# Mutating a nanobody against a Flavobacterium transcriptional regulator

The target is a Flavobacterium transcriptional regulator, possibly a single domain of it: MSPLSHFYAKAATDDLNPSHMSLYLALFQTWSINRCQNPISIYRDDIMQLSKIASPATYHKCIKELHNKGYIKYQPSFNPFKSSQVDILIRKTK

The starting nanobody, numbered sequentially along its chain, is: DVQLVESGGGLVQPGGSLRLSCAASESIIRMFTMAWYRQGPGEQRELVAVINTKGKTDYADSVKGRFTISRDNAKNMVYLLMSNLRPEDTAVYYCNRGENPPWGQGTQVTVSS

Co-folded model of the target and the binder:
């Protein structure tokens, strides 16, 4: 099963907007580049650019909602110089 | 898989200069903030400098004013120009896209009189 197919199957019943979708796709692309291994280390501005989210407030809201709804595990950094960590959460079939 | 290869290290006297290079195997480097880290003997790896996709930079306080990070996306390269080097700058230097393993072998910089 494709991880992206799994995402869309779950998203069909959740109340997600286009910003959630684009944010997840940007994180998924970053995860794919990281040899499909968790965690990934991210900078907000890189992910905002990839996802086309223009507002930090929208980014923060959407990433927290993806975390709370079980799509990702989000661990923000308190050091503004450092990156944050994200796990792409993949449900096993059966 | 993106490979990053660091080079340009060596032995230099205090007050000297070195230019480190980071060669990326793929153009994907253009999509990411890039950074230089260093690890001294018995020390934790520390973040030294960052440069975002638009060329905006930031530095650790210990190197501000002496080190300059730059990038050349056409060549898939990231650089660290180190000036006025001090013995405490002695370390293995690494480049990366944030703290994403695996780390390369790095390049040794030794500042010694």
């Amino acid at each position: 099963m494709s991880p992206l197919s799994h995402f869309y199957a779950k998203a069909a019943t959740d109340d997600l907007n286009p910003s959630h979708m684009s944010l997840y796709l940007a994180l998924f692309q970053t995860w794919s580049i990281n040899r499909c291994q968790n965690p990934i280390s991210i900078y907000r501005d890189d992910i905002m650019q990839l996802s086309k989210i223009a507002s930090p407030a929208t980014y923060h809201k959407c990433i927290k909602e993806l975390h709370n709804k079980g799509y990702i595990k989000y661990q923000p950094s308190f050091n503004p110089f450092k990156s944050s960590q994200v796990d792409i959460l993949i449900r096993k079939t059966k | 898989d993106v490979q990053l290869v660091e080079s340009g290290g060596g032995l230099v006297q205090p007050g000297g200069s070195l230019r480190l290079s980071c060669a990326a195997s793929e153009s994907i480097i253009r999509m990411f903030t890039m950074a230089w880290y260093r690890q001294g003997p018995g020390e934790q790896r520390e973040l030294v400098a960052v440069i975002n996709t638009k060329g905006k930079t930031d530095y650790a306080d210990s190197v501000k004013g002496r080190f300059t990070i730059s990038r050349d996306n056409a060549k898939n390269m990231v650089y660290l120009l180190m000036s006025n080097l001090r013995p405490e700058d002695t370390a293995v230097y690494y480049c990366n896209r944030g703290e994403n393993p695996p780390w390369g072998q790095g390049t040794q910089v030794t500042v010694s009189s």

All the structures and binding effects here are computed, and none is measured.

## Design 1: I28->N and F32->H

The nanobody's I28 and F32, both in CDR1, rest against the target's helical I33. Compared with the starting sequence, this double mutant is predicted to bind worse. N28 finds no stable partner, and H32 only grazes target D46. Polar replacements probably cover I33 poorly, though either mutation could be responsible.

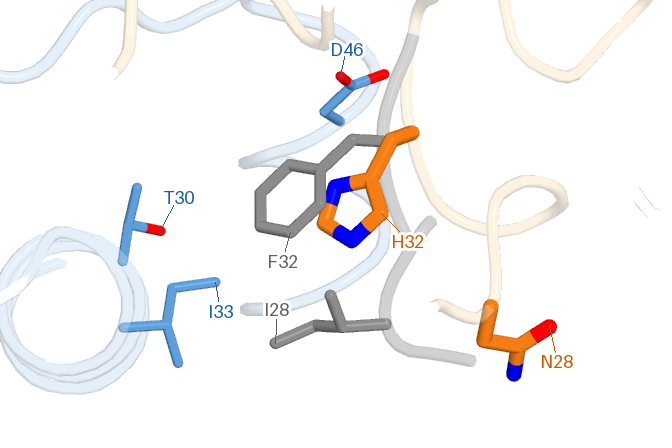
F32->H and I28->N near target T30, I33 and D46, with old side chains gray, new ones orange and target residues blue. Only one of the repeated predictions is pictured each time, with dashes for its possible hydrogen bonds; a bond that most other predictions lack is treated as absent in the text.

## Design 2: G98->L

G98, in CDR3, lightly brushes target S41, Y43 and S83. For predicted binding, leucine here is severely detrimental. It reaches Y43, but the nanobody's E99 loses its backbone hydrogen bond to S41. The added bulk likely pushes the loop off that target strand.

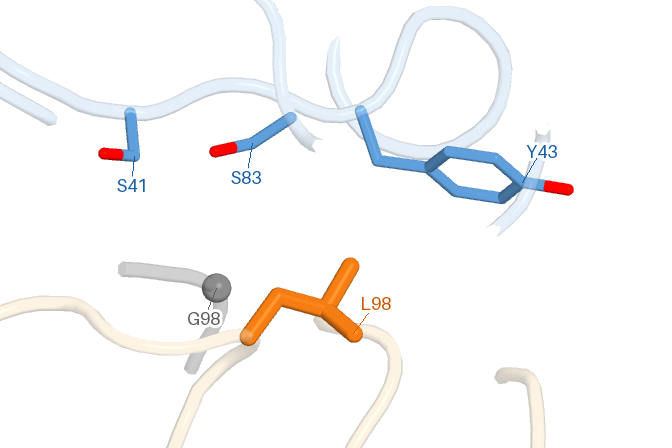
G98->L beside target S41, Y43 and S83.

## Design 3: V50->A and P102->Y

V50 in CDR2 lies against target F81, and P102 in CDR3 against target R35. With both mutations, predicted affinity falls. Y102 touches N34, R35 and Q37, hydrogen-bonding to Q37, but A50 hardly reaches F81 and the nanobody's N100 lets go of S41. Either loss might outweigh the new contacts.

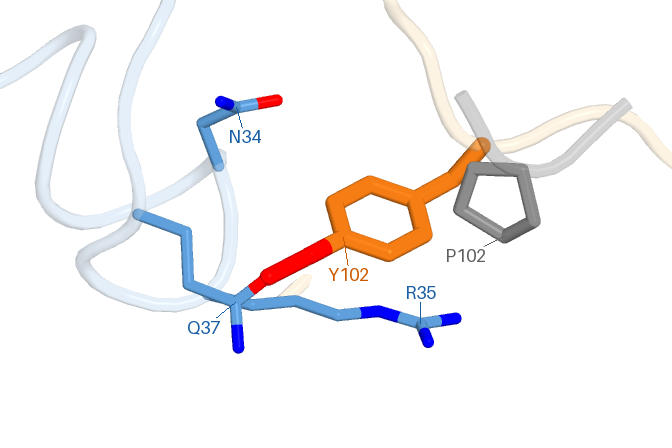
P102->Y beside target N34, R35 and Q37.

## Design 4: D58->N

D58, in CDR2, sits against target F81. The mutant is predicted to be equivalent to the running best, which remains the starting sequence. Asparagine has a similar shape and keeps the contact, so the charge seems unimportant.

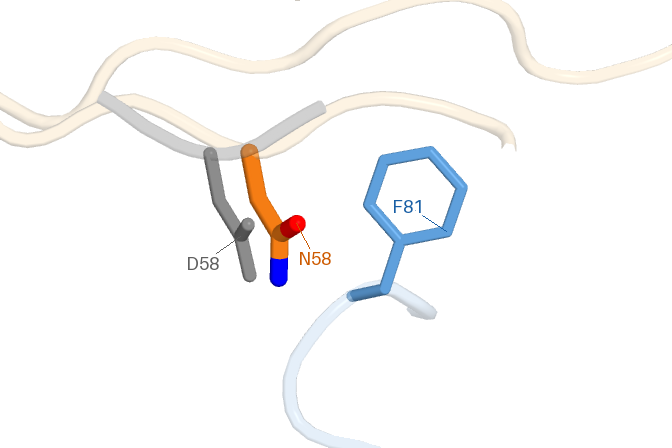
D58->N beside target F81.

## Design 5: F32->Y and D58->N

The nanobody's F32 leans on target I33, and D58 on target F81. As far as modelled binding goes, the pair is beneficial, and it becomes the running best. Y32 hydrogen-bonds to target T30 and nestles among T30, I33, D46 and L50, although the nanobody's I28 leaves I33. Since D58->N alone is neutral, tyrosine probably earns the credit: it keeps the ring and adds a hydroxyl.

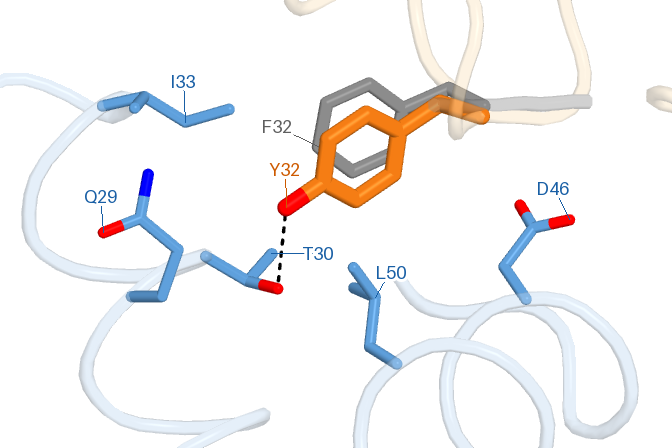
F32->Y among target Q29, T30, I33, D46 and L50.

## Design 6: P101->Q

P101, in CDR3, makes only glancing contact with target N34. The mutation raises predicted affinity and is carried forward. Q101 hydrogen-bonds to N34 through its backbone. Proline has no amide hydrogen and restricts the chain, so removing it may matter more than adding glutamine.

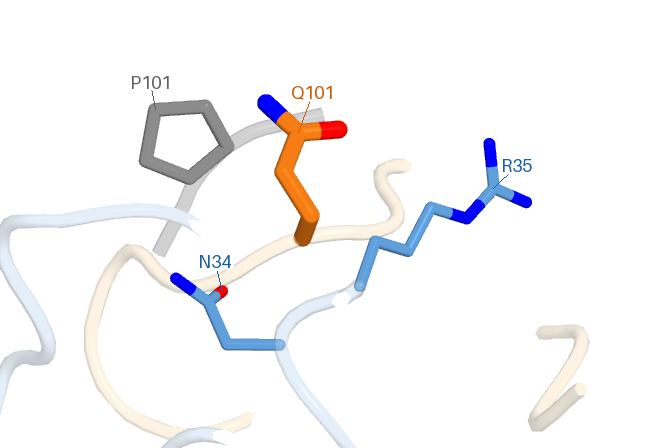
P101->Q beside target N34 and R35.

## Design 7: T33->M and G98->H

The nanobody's T33 lies against target Y43 and hydrogen-bonds to D46 through both backbone and side chain, while G98 now makes a backbone bond to target S41. Against the running best, this design is predicted to be far worse. M33 retains Y43 and the backbone bond but lacks the hydroxyl for D46. H98 meets Y43 and S83 but gives up the S41 bond. Both changes plausibly hurt.

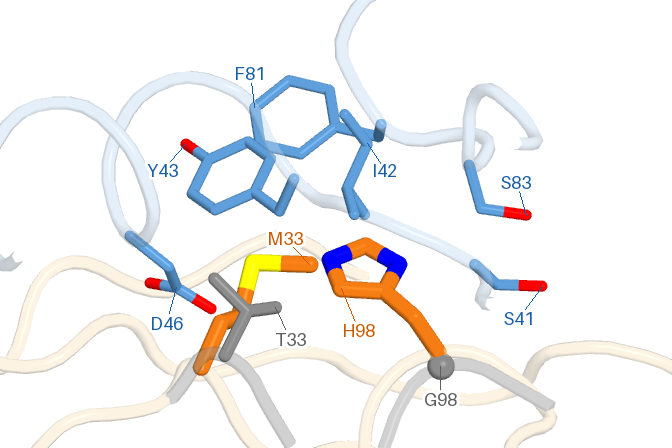
G98->H and T33->M among target S41, I42, Y43, D46, F81 and S83.

## Design 8: T33->I

This time CDR1's T33, the partner of target Y43 and D46, changes alone. Isoleucine is strongly detrimental to predicted binding, and the complex is too uncertain for its contacts to be read. It is branched like threonine but larger and nonpolar, which suggests that a small hydroxyl-bearing residue suits D46.

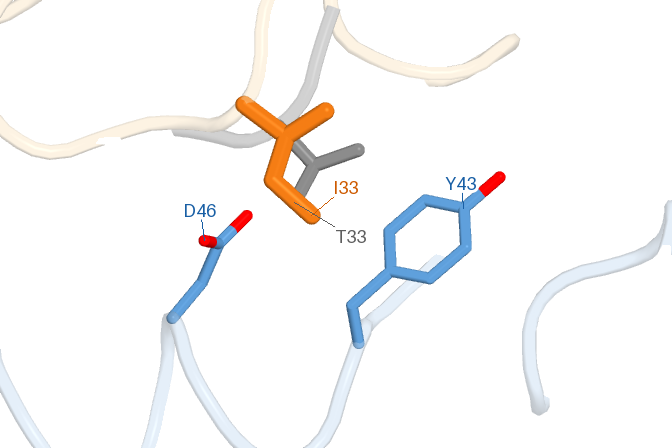
T33->I with target Y43 and D46.

## Design 9: Q101->G

The backbone of the nanobody's Q101 bonds to target N34. With glycine, predicted affinity is essentially unchanged, and Q101 stays. The bond survives without a side chain, supporting the idea that the earlier gain comes from removing proline.

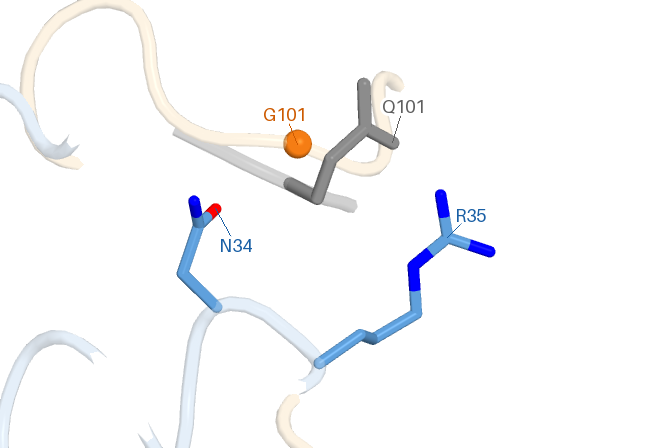
Q101->G beside target N34 and R35.

## Design 10: T33->R and V50->M

The nanobody's T33 engages target Y43 and D46, and V50 touches target F81. Together the mutations are predicted to do worse than the running best. R33 keeps Y43 and the backbone bond, but forms no salt bridge with D46 to replace the hydroxyl's bond. M50 scarcely meets F81, and the nanobody's A60 loses it. Either site could account for the decline.

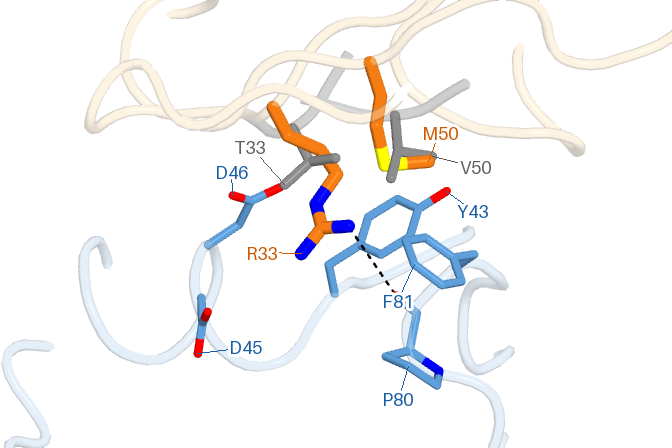
T33->R and V50->M near target Y43, D45, D46, P80 and F81.

## Design 11: M31->E

M31, in CDR1, rests on the target's helical L50. For modelled binding, glutamate is very damaging. E31 still touches L50, so the contacts alone don't explain the drop. A carboxylate is probably costly beside leucine, and the nearby target D46 may repel it.

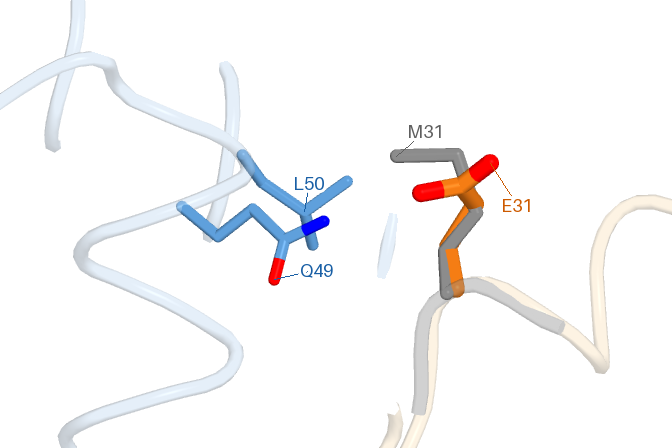
M31->E beside target Q49 and L50.

## Design 12: I28->K

In the running best, the nanobody's I28 just skims target Q29. Lysine lowers predicted affinity and makes no lasting contact with the target. So little contact is lost that the cause is unclear, though isoleucine may help shape CDR1.

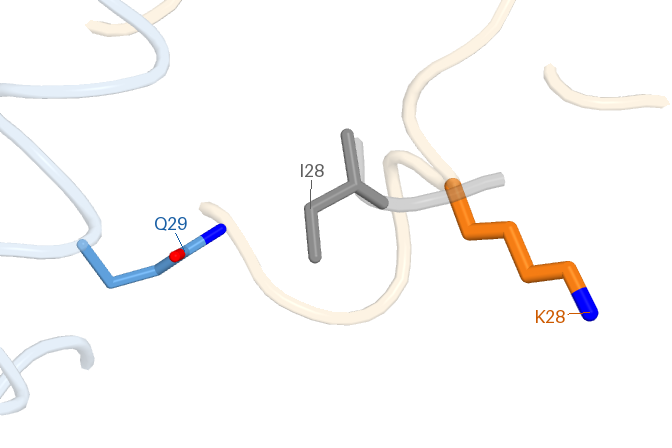
I28->K near target Q29.

## Design 13: N100->H

N100, in CDR3, touches target N34 and S41 and hydrogen-bonds to the S41 backbone. The mutant is predicted to match the running best and is not kept. H100 preserves those interactions and adds target I40, while the nanobody's Q101 loses its bond to N34. The gain and loss may cancel.

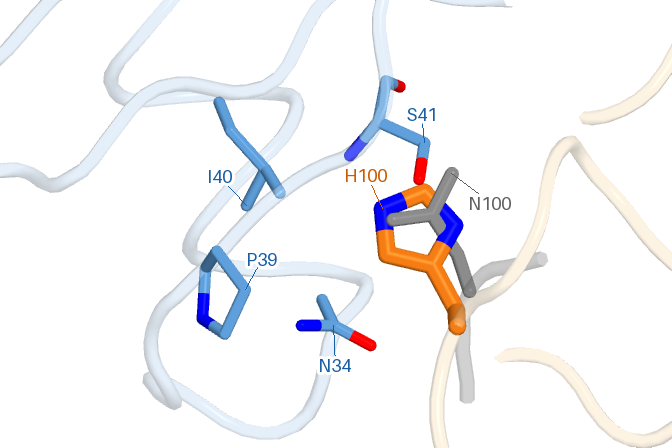
N100->H among target N34, P39, I40 and S41.

## Design 14: M31->N and T33->M

In CDR1, M31 covers target L50, and T33 holds target Y43 and D46. In terms of predicted binding, the pair is highly detrimental, and no reliable binding arrangement emerges. Losing both a hydrophobic partner for L50 and the hydroxyl for D46 is a likely cause, but their shares can't be separated.

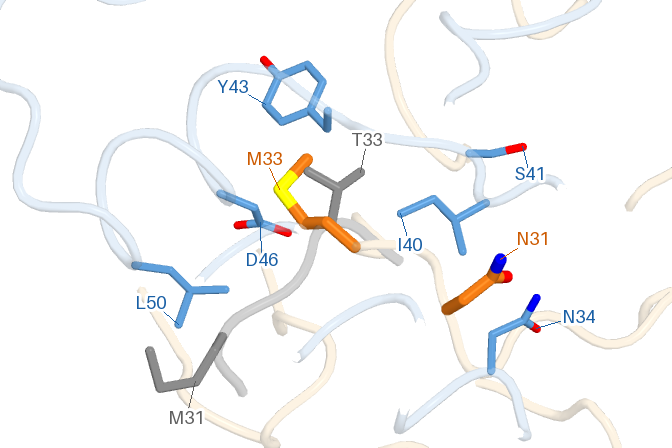
T33->M and M31->N with target N34, I40, S41, Y43, D46 and L50.

## Design 15: Y59->L

Y59, in CDR2, sits at the fringe of target F81. With leucine, affinity is predicted neither to rise nor to fall, and Y59 stays. L59 is just as peripheral, and the nanobody's A60 slips off F81 at no evident cost.

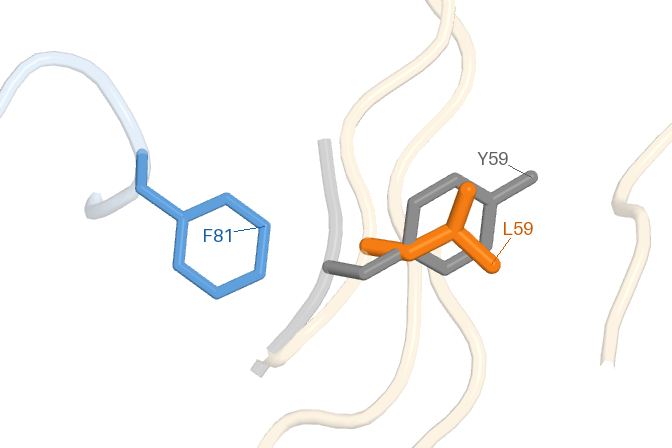
Y59->L near target F81.

## Design 16: E99->N

E99, in CDR3, now has only faint contact with target S41. The mutant is predicted to bind better and becomes the running best. N99 makes a backbone hydrogen bond to S41, and the nanobody's Q101 settles against target N34. A shorter, neutral side chain may let the loop lie closer to the strand.

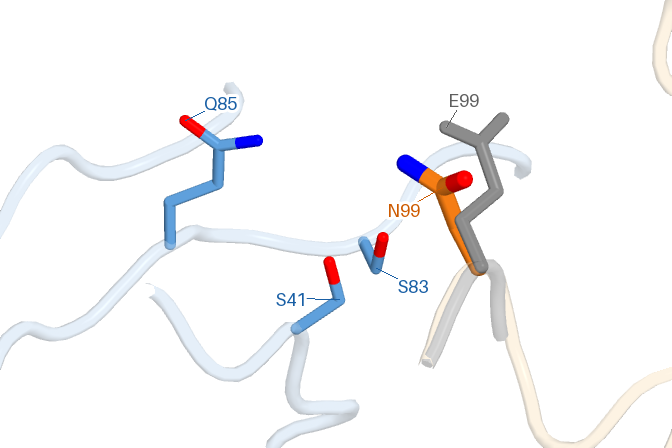
E99->N near target S41, S83 and Q85.

## Design 17: N58->L and Y59->R

The nanobody's N58 lies against target F81, which Y59 only grazes. As far as computed binding goes, the pair is neutral, and neither mutation is kept. L58 touches target P80 as well as F81, while R59 stays marginal. This edge of the interface appears tolerant of varied chemistry.

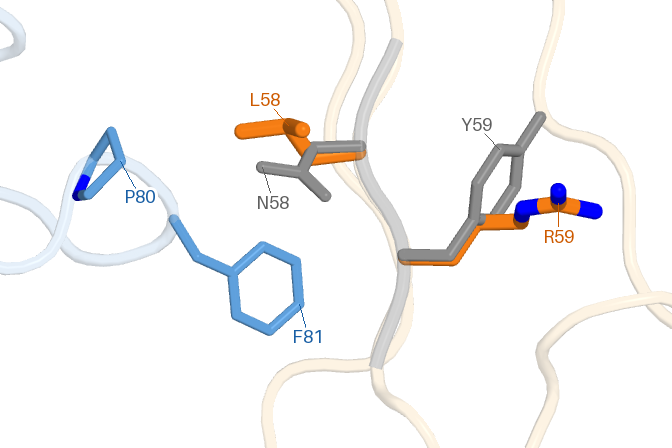
N58->L and Y59->R near target P80 and F81.

## Design 18: Y59->F

The nanobody's Y59 is again the residue changed, at the margin of target F81. Removing its hydroxyl leaves predicted affinity about the same, so the running best stands. F59 is equally remote from F81, suggesting that this side chain contributes little.

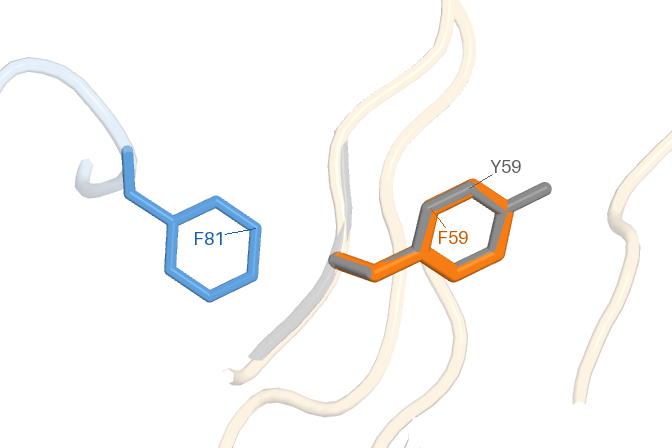
Y59->F near target F81.

## What the target wants

The best overall is design 16, which carries F32->Y, D58->N, E99->N and P101->Q. It has a confidently modelled interface and is predicted to bind far better than the start.

Its sequence is: DVQLVESGGGLVQPGGSLRLSCAASESIIRMYTMAWYRQGPGEQRELVAVINTKGKTNYADSVKGRFTISRDNAKNMVYLLMSNLRPEDTAVYYCNRGNNQPWGQGTQVTVSS

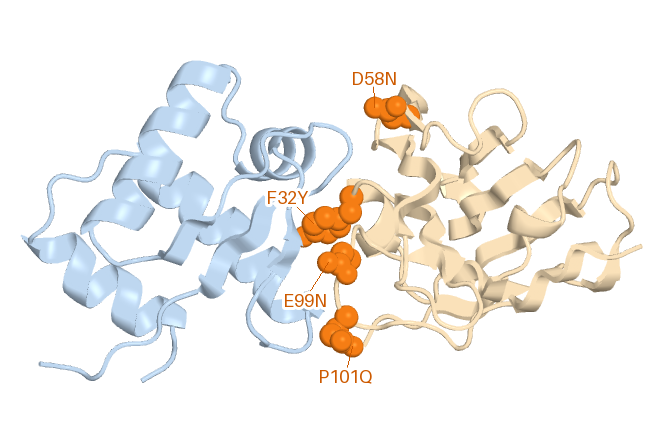
The whole final complex, with the target pale blue, the nanobody pale orange and side chains that differ from the start as orange spheres.

In CDR1, the predictions favor hydrophobic methionine at 31 against target L50, tyrosine at 32 to cover target I33 and bond to T30, and threonine at 33 for target Y43 and D46. Isoleucine is best retained at 28, despite its sparse contacts.

In CDR3, they favor a loop that can hydrogen-bond along target S41 and N34. That means glycine at 98, asparagine over glutamate at 99, asparagine or histidine at 100, and glutamine or glycine rather than proline at 101.

Target F81 is held by the nanobody's L47, V50, N58 and A60. Valine remains the safer choice at 50, though it is never changed alone, while 58 and 59 accept every substitution tried. The nanobody's T53 bond to target Q49, D1 salt bridge to R35 and R97 contacts with I33 are untested.

Above all, the predictions argue against bulk at nanobody position 98, a negative charge at 31 and replacing the threonine at 33.